# Mutating a three-helix minibinder against a Gcp-like protein

The target was a Gcp-like domain-containing protein from Mycoplasmatota: MKAYLDTATEDFYVAIFDTNNSLIDQIYLQNYRKKVSLIPEQFNELLERNSIKIDQISEFITNIGPGFFTGVRSGMVFFRTISMQLNKQFSTISTFEILHEQNPNSNILYLDAQGNKIYRFDSGHYGQVNIKDLIDVIDNPSNITLNKIDFDHLSKNFNNYVKYFNQQKAIEQEVLYIKKPQIGEKK

The starting design was a 63-residue minibinder: MRFIERFARRLVRVYFPGEESRNIFRDLRRSLRRGHGDDRREDRDIFRFLRRFLRFIARIFGL

Predicted complex (target, then binder):
């Protein structure tokens, strides 16, 4: 079985998939204030209510951002630590790879970066250069529509997301951090 | 318990880089001994996460 945890943005999402990438069960809390203390309890609940032992999970997948700093790091620490202790695969995906899959007809994608800032992603050039070179931070124009992860699409089409998984050694995986311009800097 | 303590020190460094880990770990121990009625501060939620994570690890690995 495979476990997916996403606490990178405003929602809380954790799910278990079978070896064919079909959803077994999930917990989804929409528009929830970011409380990373929910991660151990909700993951334990998901395992217990399905009678799943942790050793039955062969791959642990998490979202490395960009997103909310504490949420991204807590999700990563939780699954990376468990996967390393069990000697199981740790895999990662980015917020903009998920949004790229969900928005194939959009060349530019936008995500809330807090502090009246947004992340801007050049989705149209995905796969041509390193993903960090396609993301910058701009001041929030008041009239822009932000993209939001569709977890219903992700859960029903999980097989379409496997191509994005970074499976390099767990200790080598890093949070996708985009430096924000300081007051008075042009970026 | 020594495994759990070493693990908690590593976690504290992840969330509080550049701070004295000994003082932060002391605060974590204090938080683990007491319930908190107020979850409004981000630091309290992080300490609650660490406490629950340690409990999860202890249960899963039989510690």
């Amino acid at each position: 079985m495979k476990a997916y945890l996403d606490t990178a943005t405003e929602d809380f999402y954790v799910a278990i998939f079978d070896t064919n990438n079909s959803l077994i069960d999930q917990i989804y809390l929409q528009n929830y204030r970011k409380k990373v203390s929910l991660i151990p309890e909700q993951f334990n609940e998901l395992l217990e209510r399905n009678s799943i032992k942790i050793d039955q999970i062969s791959e642990f997948i998490t979202n490395i951002g960009p997103g909310f700093f504490t949420g991204v790091r807590s999700g990563m620490v939780f699954f990376r630590t468990i996967s390393m202790q069990l000697n199981k695969q740790f895999s990662t995906i980015s917020t903009f790879e998920i949004l790229h899959e969900q928005n194939p007809n959009s060349n530019i994608l936008y995500l809330d970066a807090q502090g009246n800032k947004i992340y801007r992603f050049d989705s149209g050039h995905y796969g041509q250069v390193n993903i960090k070179d396609l993301i910058d931070v701009i001041d929030n124009p008041s009239n822009i529509t932000l993209n939001k992860i569709d977890f219903d699409h992700l859960s029903k089409n999980f097989n379409n997301y496997v191509k994005y998984f970074n499976q390099q050694k767990a200790i080598e995986q890093e949070v996708l951090y985009i430096k924000k311009p300081q007051i008075g800097e042009k970026k | 318990m020594r495994f759990i303590e070493r693990f908690a020190r590593r976690l504290v460094r992840v969330y509080f880089p550049g701070e004295e880990s000994r003082n932060i770990f002391r605060d974590l121990r204090r938080s683990l001994r007491r319930g908190h009625g107020d979850d409004r501060r981000e630091d309290r939620d992080i300490f609650r996460f660490l406490r629950r994570f340690l409990r999860f690890i202890a249960r899963i690995f039989g510690l």

The site was mostly helical, with a hydrophobic patch around target V77, F78, T81 and I82 and a polar edge at S37 and E41. Binder helix 3 laid F49, F53 and F56 across the patch, while helix 1 touched target R73, S74, V77, T81 and Q85.

Every structure and every verdict on binding here came from computation, not experiment. Each design was made from, and compared with, the best one so far, called the reference. Mutations always refer to the binder.

## 1. E42R/F49L/F53I

With E42R/F49L/F53I, predicted affinity fell sharply, and the binder could not be placed reliably. Binder E42 had hydrogen-bonded to target T70, F49 had covered target V36, I39, P40, S74 and F78, and F53 had rested on target V77, F78, T81 and I82. Smaller aliphatic side chains may have underfilled the patch, but the charge reversal could also have contributed.

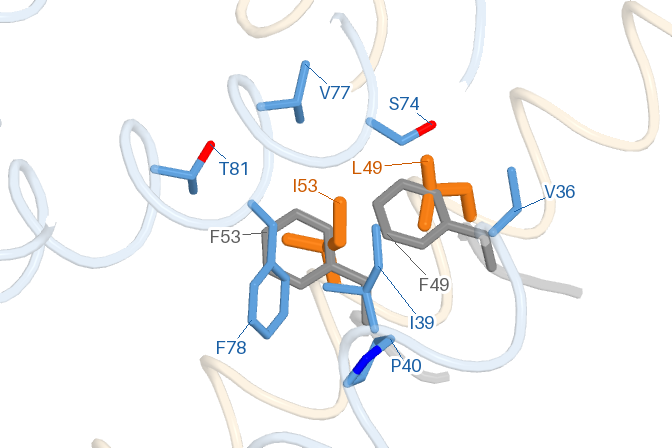
F49L and F53I near target V36, P40, V77, F78 and T81, with old side chains gray, new ones orange and target residues blue. Dashes in these pictures mark polar contacts in a single prediction; the text counts only contacts that most of the models share.

## 2. R34I

R34I lowered predicted affinity. Neither arginine nor isoleucine made a lasting target contact from this position in helix 2, so the contacts left the drop unexplained.

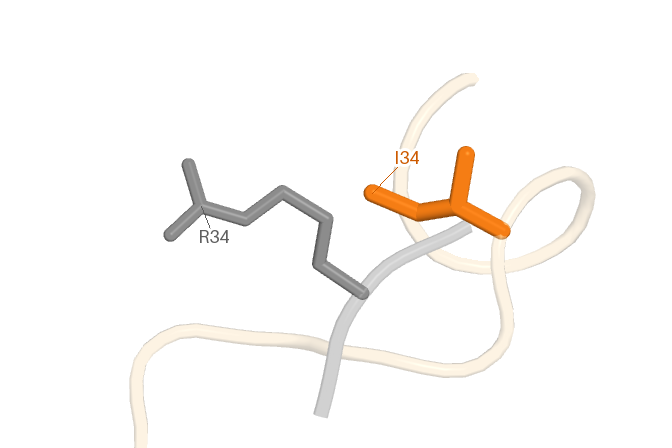
R34I, with the old binder laid onto the new pose and no target residue close enough to draw.

## 3. F49E

F49E caused a steep fall in predicted affinity and left no trustworthy pose. The phenylalanine had packed among target V36, S37, I39, P40, S74 and F78. Burying a carboxylate means stripping away its water, and this largely nonpolar surface probably offered little in return.

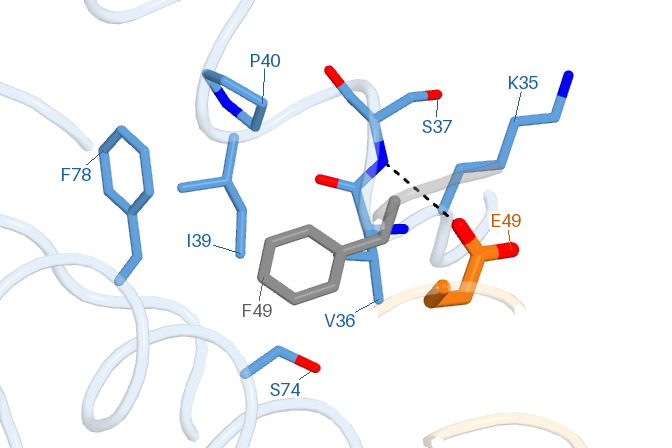
F49E beside target V36, S37, I39, P40, S74 and F78.

## 4. F7V

After F7V, predicted affinity was essentially unchanged. The helix 1 phenylalanine had packed against target T81, which valine only grazed, and binder R52 lost its packing on target E41. The ring apparently contributed little, and the starting design remained the reference.

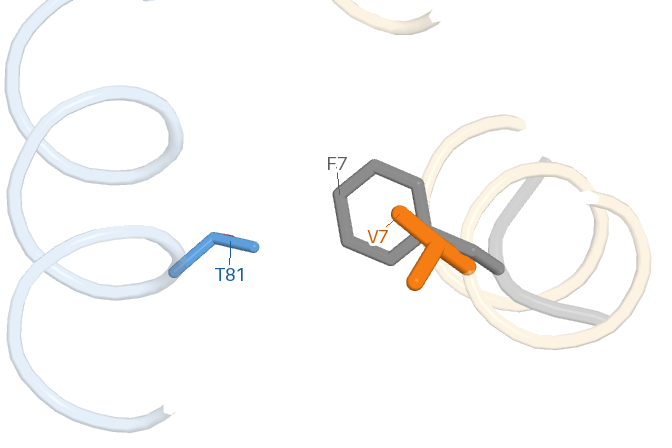
F7V beside target T81.

## 5. D27H/G35E/H36F

Predicted affinity rose with D27H/G35E/H36F, and this design became the reference. None of these helix 2 positions had touched the target consistently before. Now H27 packed on target M84 and Q85, and F36 on target F69, R73 and V77. Binder E35 lay against target R73, M76 and V77, hydrogen-bonded through its backbone to R73 and formed a salt bridge with R80.

The pose shifted as well. Binder I24 reached target Q85 and binder R30 reached target I171, while F3, F7 and Y15 in helix 1 each gave up a contact. An acid near arginines and a ring on nonpolar surface plausibly drew helix 2 in, though no single mutation could be credited.

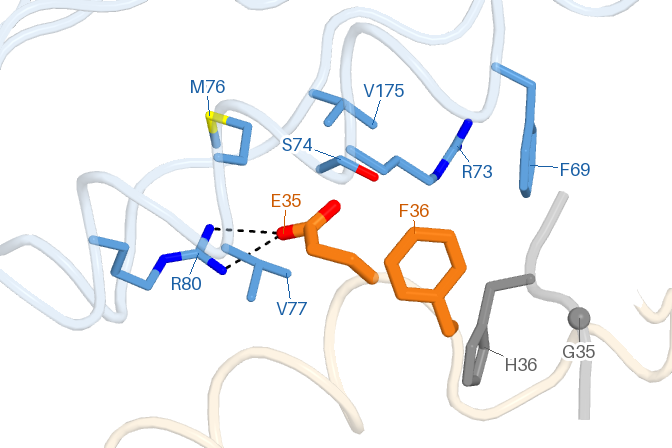
G35E and H36F near target F69, R73, M76, V77 and R80, with the old binder laid onto the new pose.

## 6. F56P

F56P sent predicted affinity far down, and the modelled pose became uncertain. The ring had covered target P40, F43, N44, L47, F78 and I82. Proline has little reach and lacks the backbone NH a helix needs, so lost packing, a distorted helix 3 or both could have been responsible.

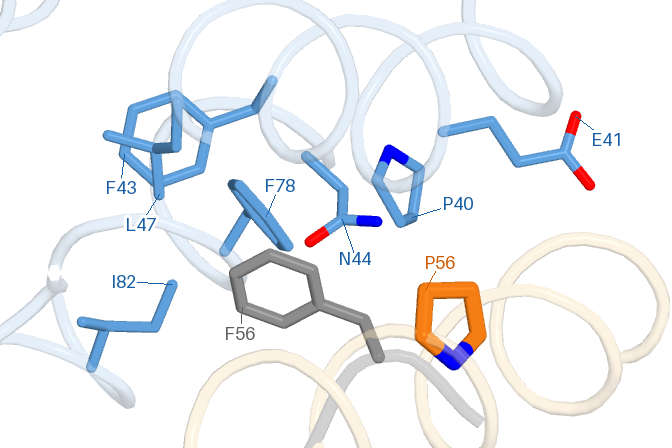
F56P near target P40, F43, N44, L47, F78 and I82.

## 7. R34H/D45N/R48K

A large fall in predicted affinity followed R34H/D45N/R48K. In the shifted pose, binder R34 had formed a salt bridge with target E174 and contacted I171, while sitting near the like charge of target R80. Histidine kept the I171 contacts and packed on R80, but lost the salt bridge.

Binder N45 lost the aspartate's hydrogen bond to target S37 and only brushed K34 and V36. Binder K48 still packed on target S37 but brought its positive charge close to target K34. Weaker polar pairing and new repulsion may have added up, in unknown shares.

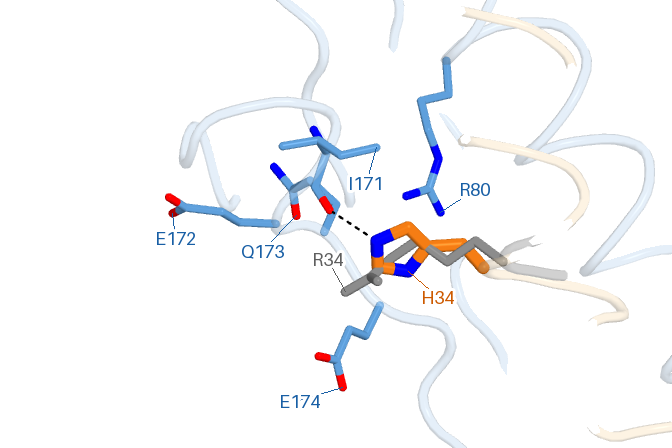
R34H near target R80, I171 and E174.

## 8. F36G

On its own, F36G cut predicted affinity severely, leaving no dependable pose. Glycine removed the ring that had packed on target F69, R73 and V77, and it also tends to loosen helices. The new interface thus appeared to depend on F36.

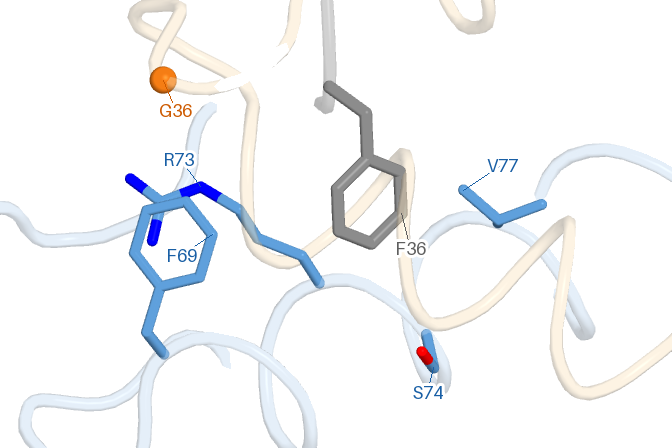
F36G near target F69, R73, S74 and V77, with the variant laid onto the earlier design's pose.

## 9. E35K/F53H/R59Y

For E35K/F53H/R59Y, predicted affinity fell a long way, and no convincing complex emerged. Lysine reversed the charge that had paired with target R80, histidine put a polar ring where F53 had met the hydrophobic patch, and tyrosine replaced an arginine that had packed on target N44. The first two looked chemically unfavorable, but their effects could not be separated.

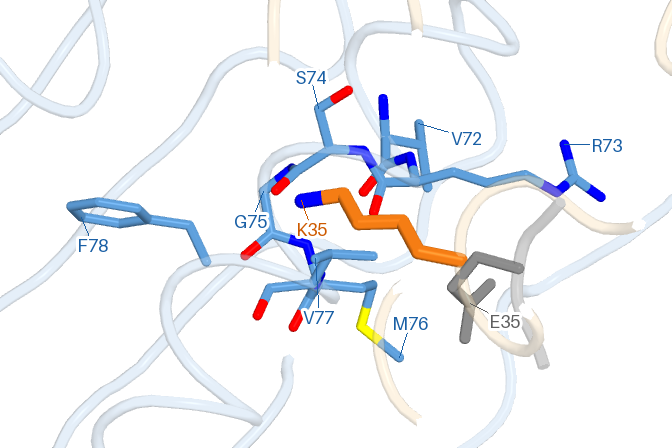
E35K near target R73, M76 and V77, with the variant laid onto the earlier design's pose.

## 10. L28F/F36H/R59I

L28F/F36H/R59I also brought predicted affinity down heavily, with the binder's placement unresolved. Binder L28 had only skimmed target V77 and T81, and R59 had lain against target N44. Returning position 36 to histidine may have weakened packing on target F69, R73 and V77, consistent with design 8, although crowding by F28 or the loss of R59 could also have mattered.

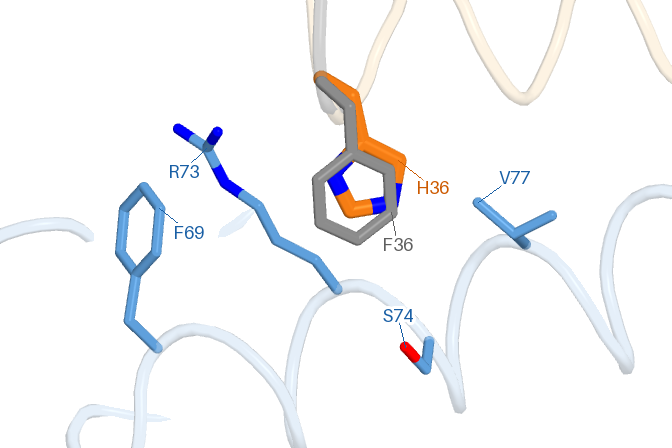
F36H near target F69, R73, S74 and V77.

## 11. F53T

Predicted affinity fell with F53T. Phenylalanine had spanned target V77, F78, T81 and I82, whereas threonine reached only F78. Binder I24 also lost its backbone hydrogen bond to target Q85, and binder F56 its packing on target P40. The short side chain probably left a gap in the middle of the interface.

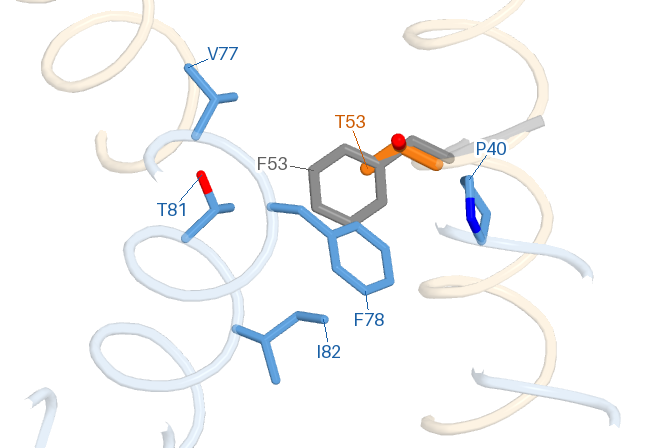
F53T beside target P40, V77, F78, T81 and I82.

## 12. F53V

F53V produced a large drop in predicted affinity. Valine touched target P40 and F78 but missed V77, T81 and I82. Binder L28 and R34 gained packing on target T81 and R80, respectively, while the I24 hydrogen bond again disappeared.

Valine is nonpolar and about the size of threonine, so hydrophobicity alone seemed insufficient: the position apparently needed a large ring's reach. The contacts did not explain why valine fared worse than threonine.

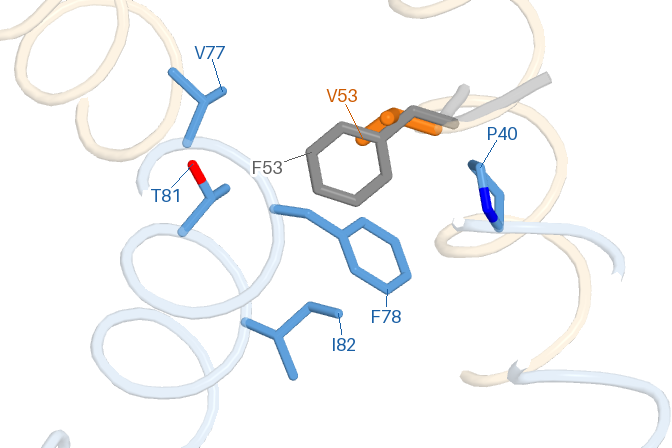
F53V beside target P40, V77, F78, T81 and I82.

## 13. I24T

With I24T, predicted affinity declined. Isoleucine had packed on target Q85 and hydrogen-bonded to it through the backbone, but threonine made only glancing contact. Binder R34 gained packing on target R80, without making up the loss. The larger nonpolar side chain may have held this part of helix 2 close enough for the backbone bond to form.

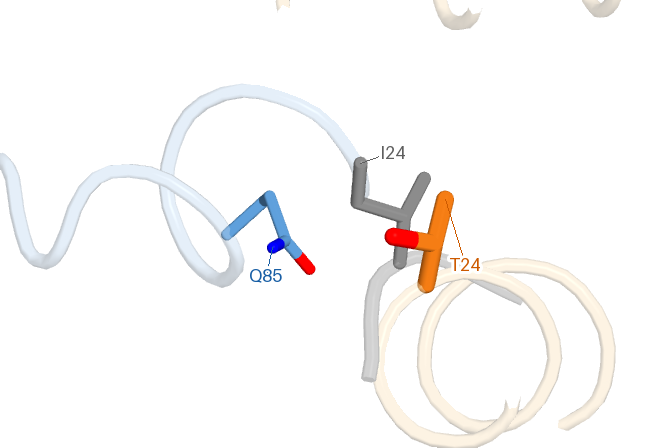
I24T beside target Q85.

## 14. R34I

This time R34I raised predicted affinity greatly, and the design became the reference. Isoleucine gave up the arginine's salt bridge with target E174 and its contacts with I171, and packed on target R80 instead. Binder H27 gained target T81, while binder I46 and F56 lost target T70 and L47, respectively.

Replacing a repelling charge with nonpolar packing probably suited R80, which was also the partner of binder E35. Histidine had packed there too in design 7, but two other mutations obscured its effect. In design 2, position 34 had no steady target contact, so the benefit seemed to require the shifted pose. A mutation's value could therefore reverse as its background changed.

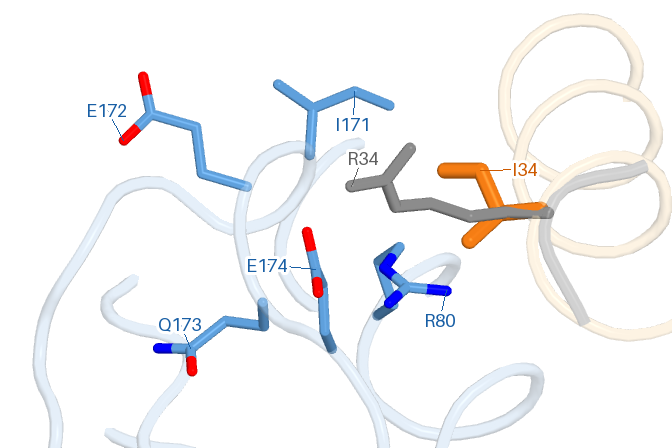
R34I near target R80, I171 and E174.

## 15. L32H/E35R/R41K

Predicted affinity fell steeply with L32H/E35R/R41K. Binder L32 had packed on target V77, R41 on target F69, and E35 had by now formed salt bridges with both target R73 and R80. None of the replacements kept a stable contact.

The pose shifted, costing binder I24 its hold on target Q85 and restoring starting contacts of binder F7, Y15 and E42. Repulsion between R35 and the target's arginines was a plausible cause, echoing design 9, but neither design tested position 35 alone.

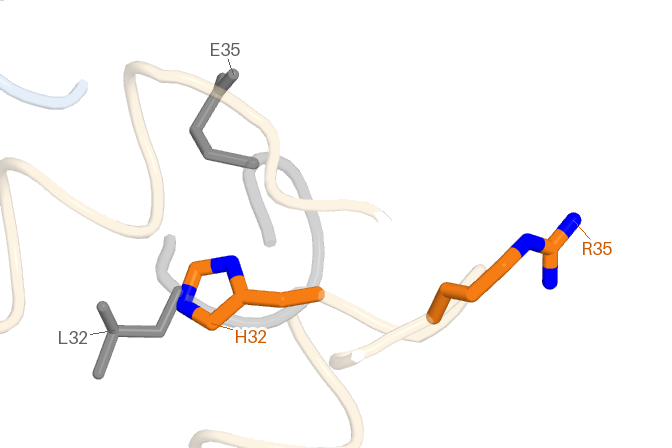
E35R and L32H, with the old binder laid onto the new pose and no target residue close enough to draw.

## 16. R40D

R40D left predicted affinity about level, and the reference stayed. This loop position made no persistent target contact with either side chain, which probably explained why it tolerated a charge reversal.

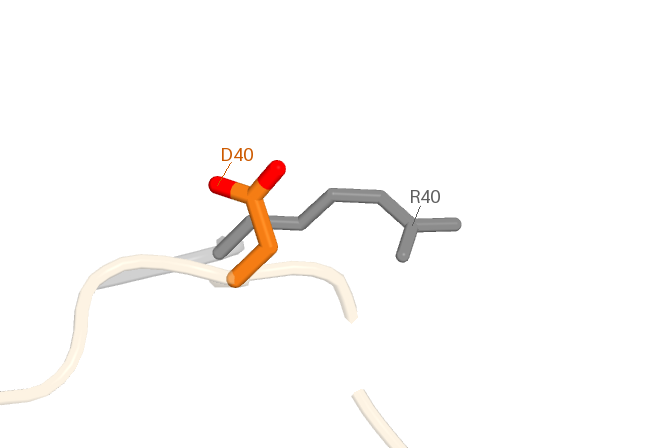
R40D, with no target residue close enough to draw.

## What the predictions favored

Design 14 was the best overall, carrying D27H/R34I/G35E/H36F, with a confidently modelled interface and a predicted affinity far above the start: MRFIERFARRLVRVYFPGEESRNIFRHLRRSLRIEFGDDRREDRDIFRFLRRFLRFIARIFGL

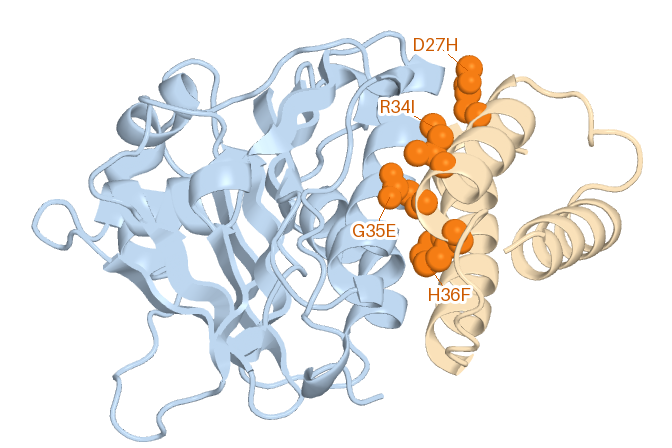
The final complex, with the target pale blue, the binder pale orange and side chains that differ from the start as orange spheres.

The predictions favored a binder that engaged this target with both helices 2 and 3. On helix 3, they favored large nonpolar rings at 49, 53 and 56, covering the surface around target P40, V77, F78 and I82. Binder D45 and R52 supplied polar contacts to target S37 and E41, though neither was tested alone.

On helix 2, they favored phenylalanine at 36 against target F69, R73 and V77, isoleucine at 24 against target Q85 and, once the helix was engaged, isoleucine at 34 against target R80. An acid at 35 between target R73 and R80, and histidine at 27 near target M84 and Q85, were supported only by combined mutations.

The changes to avoid were shrinking the central rings, putting a charge at 49, introducing glycine at 36 or proline at 56, and probably placing positive charge near target R73, R80 or K34. Positions 7 and 40 each tolerated the one mutation tried.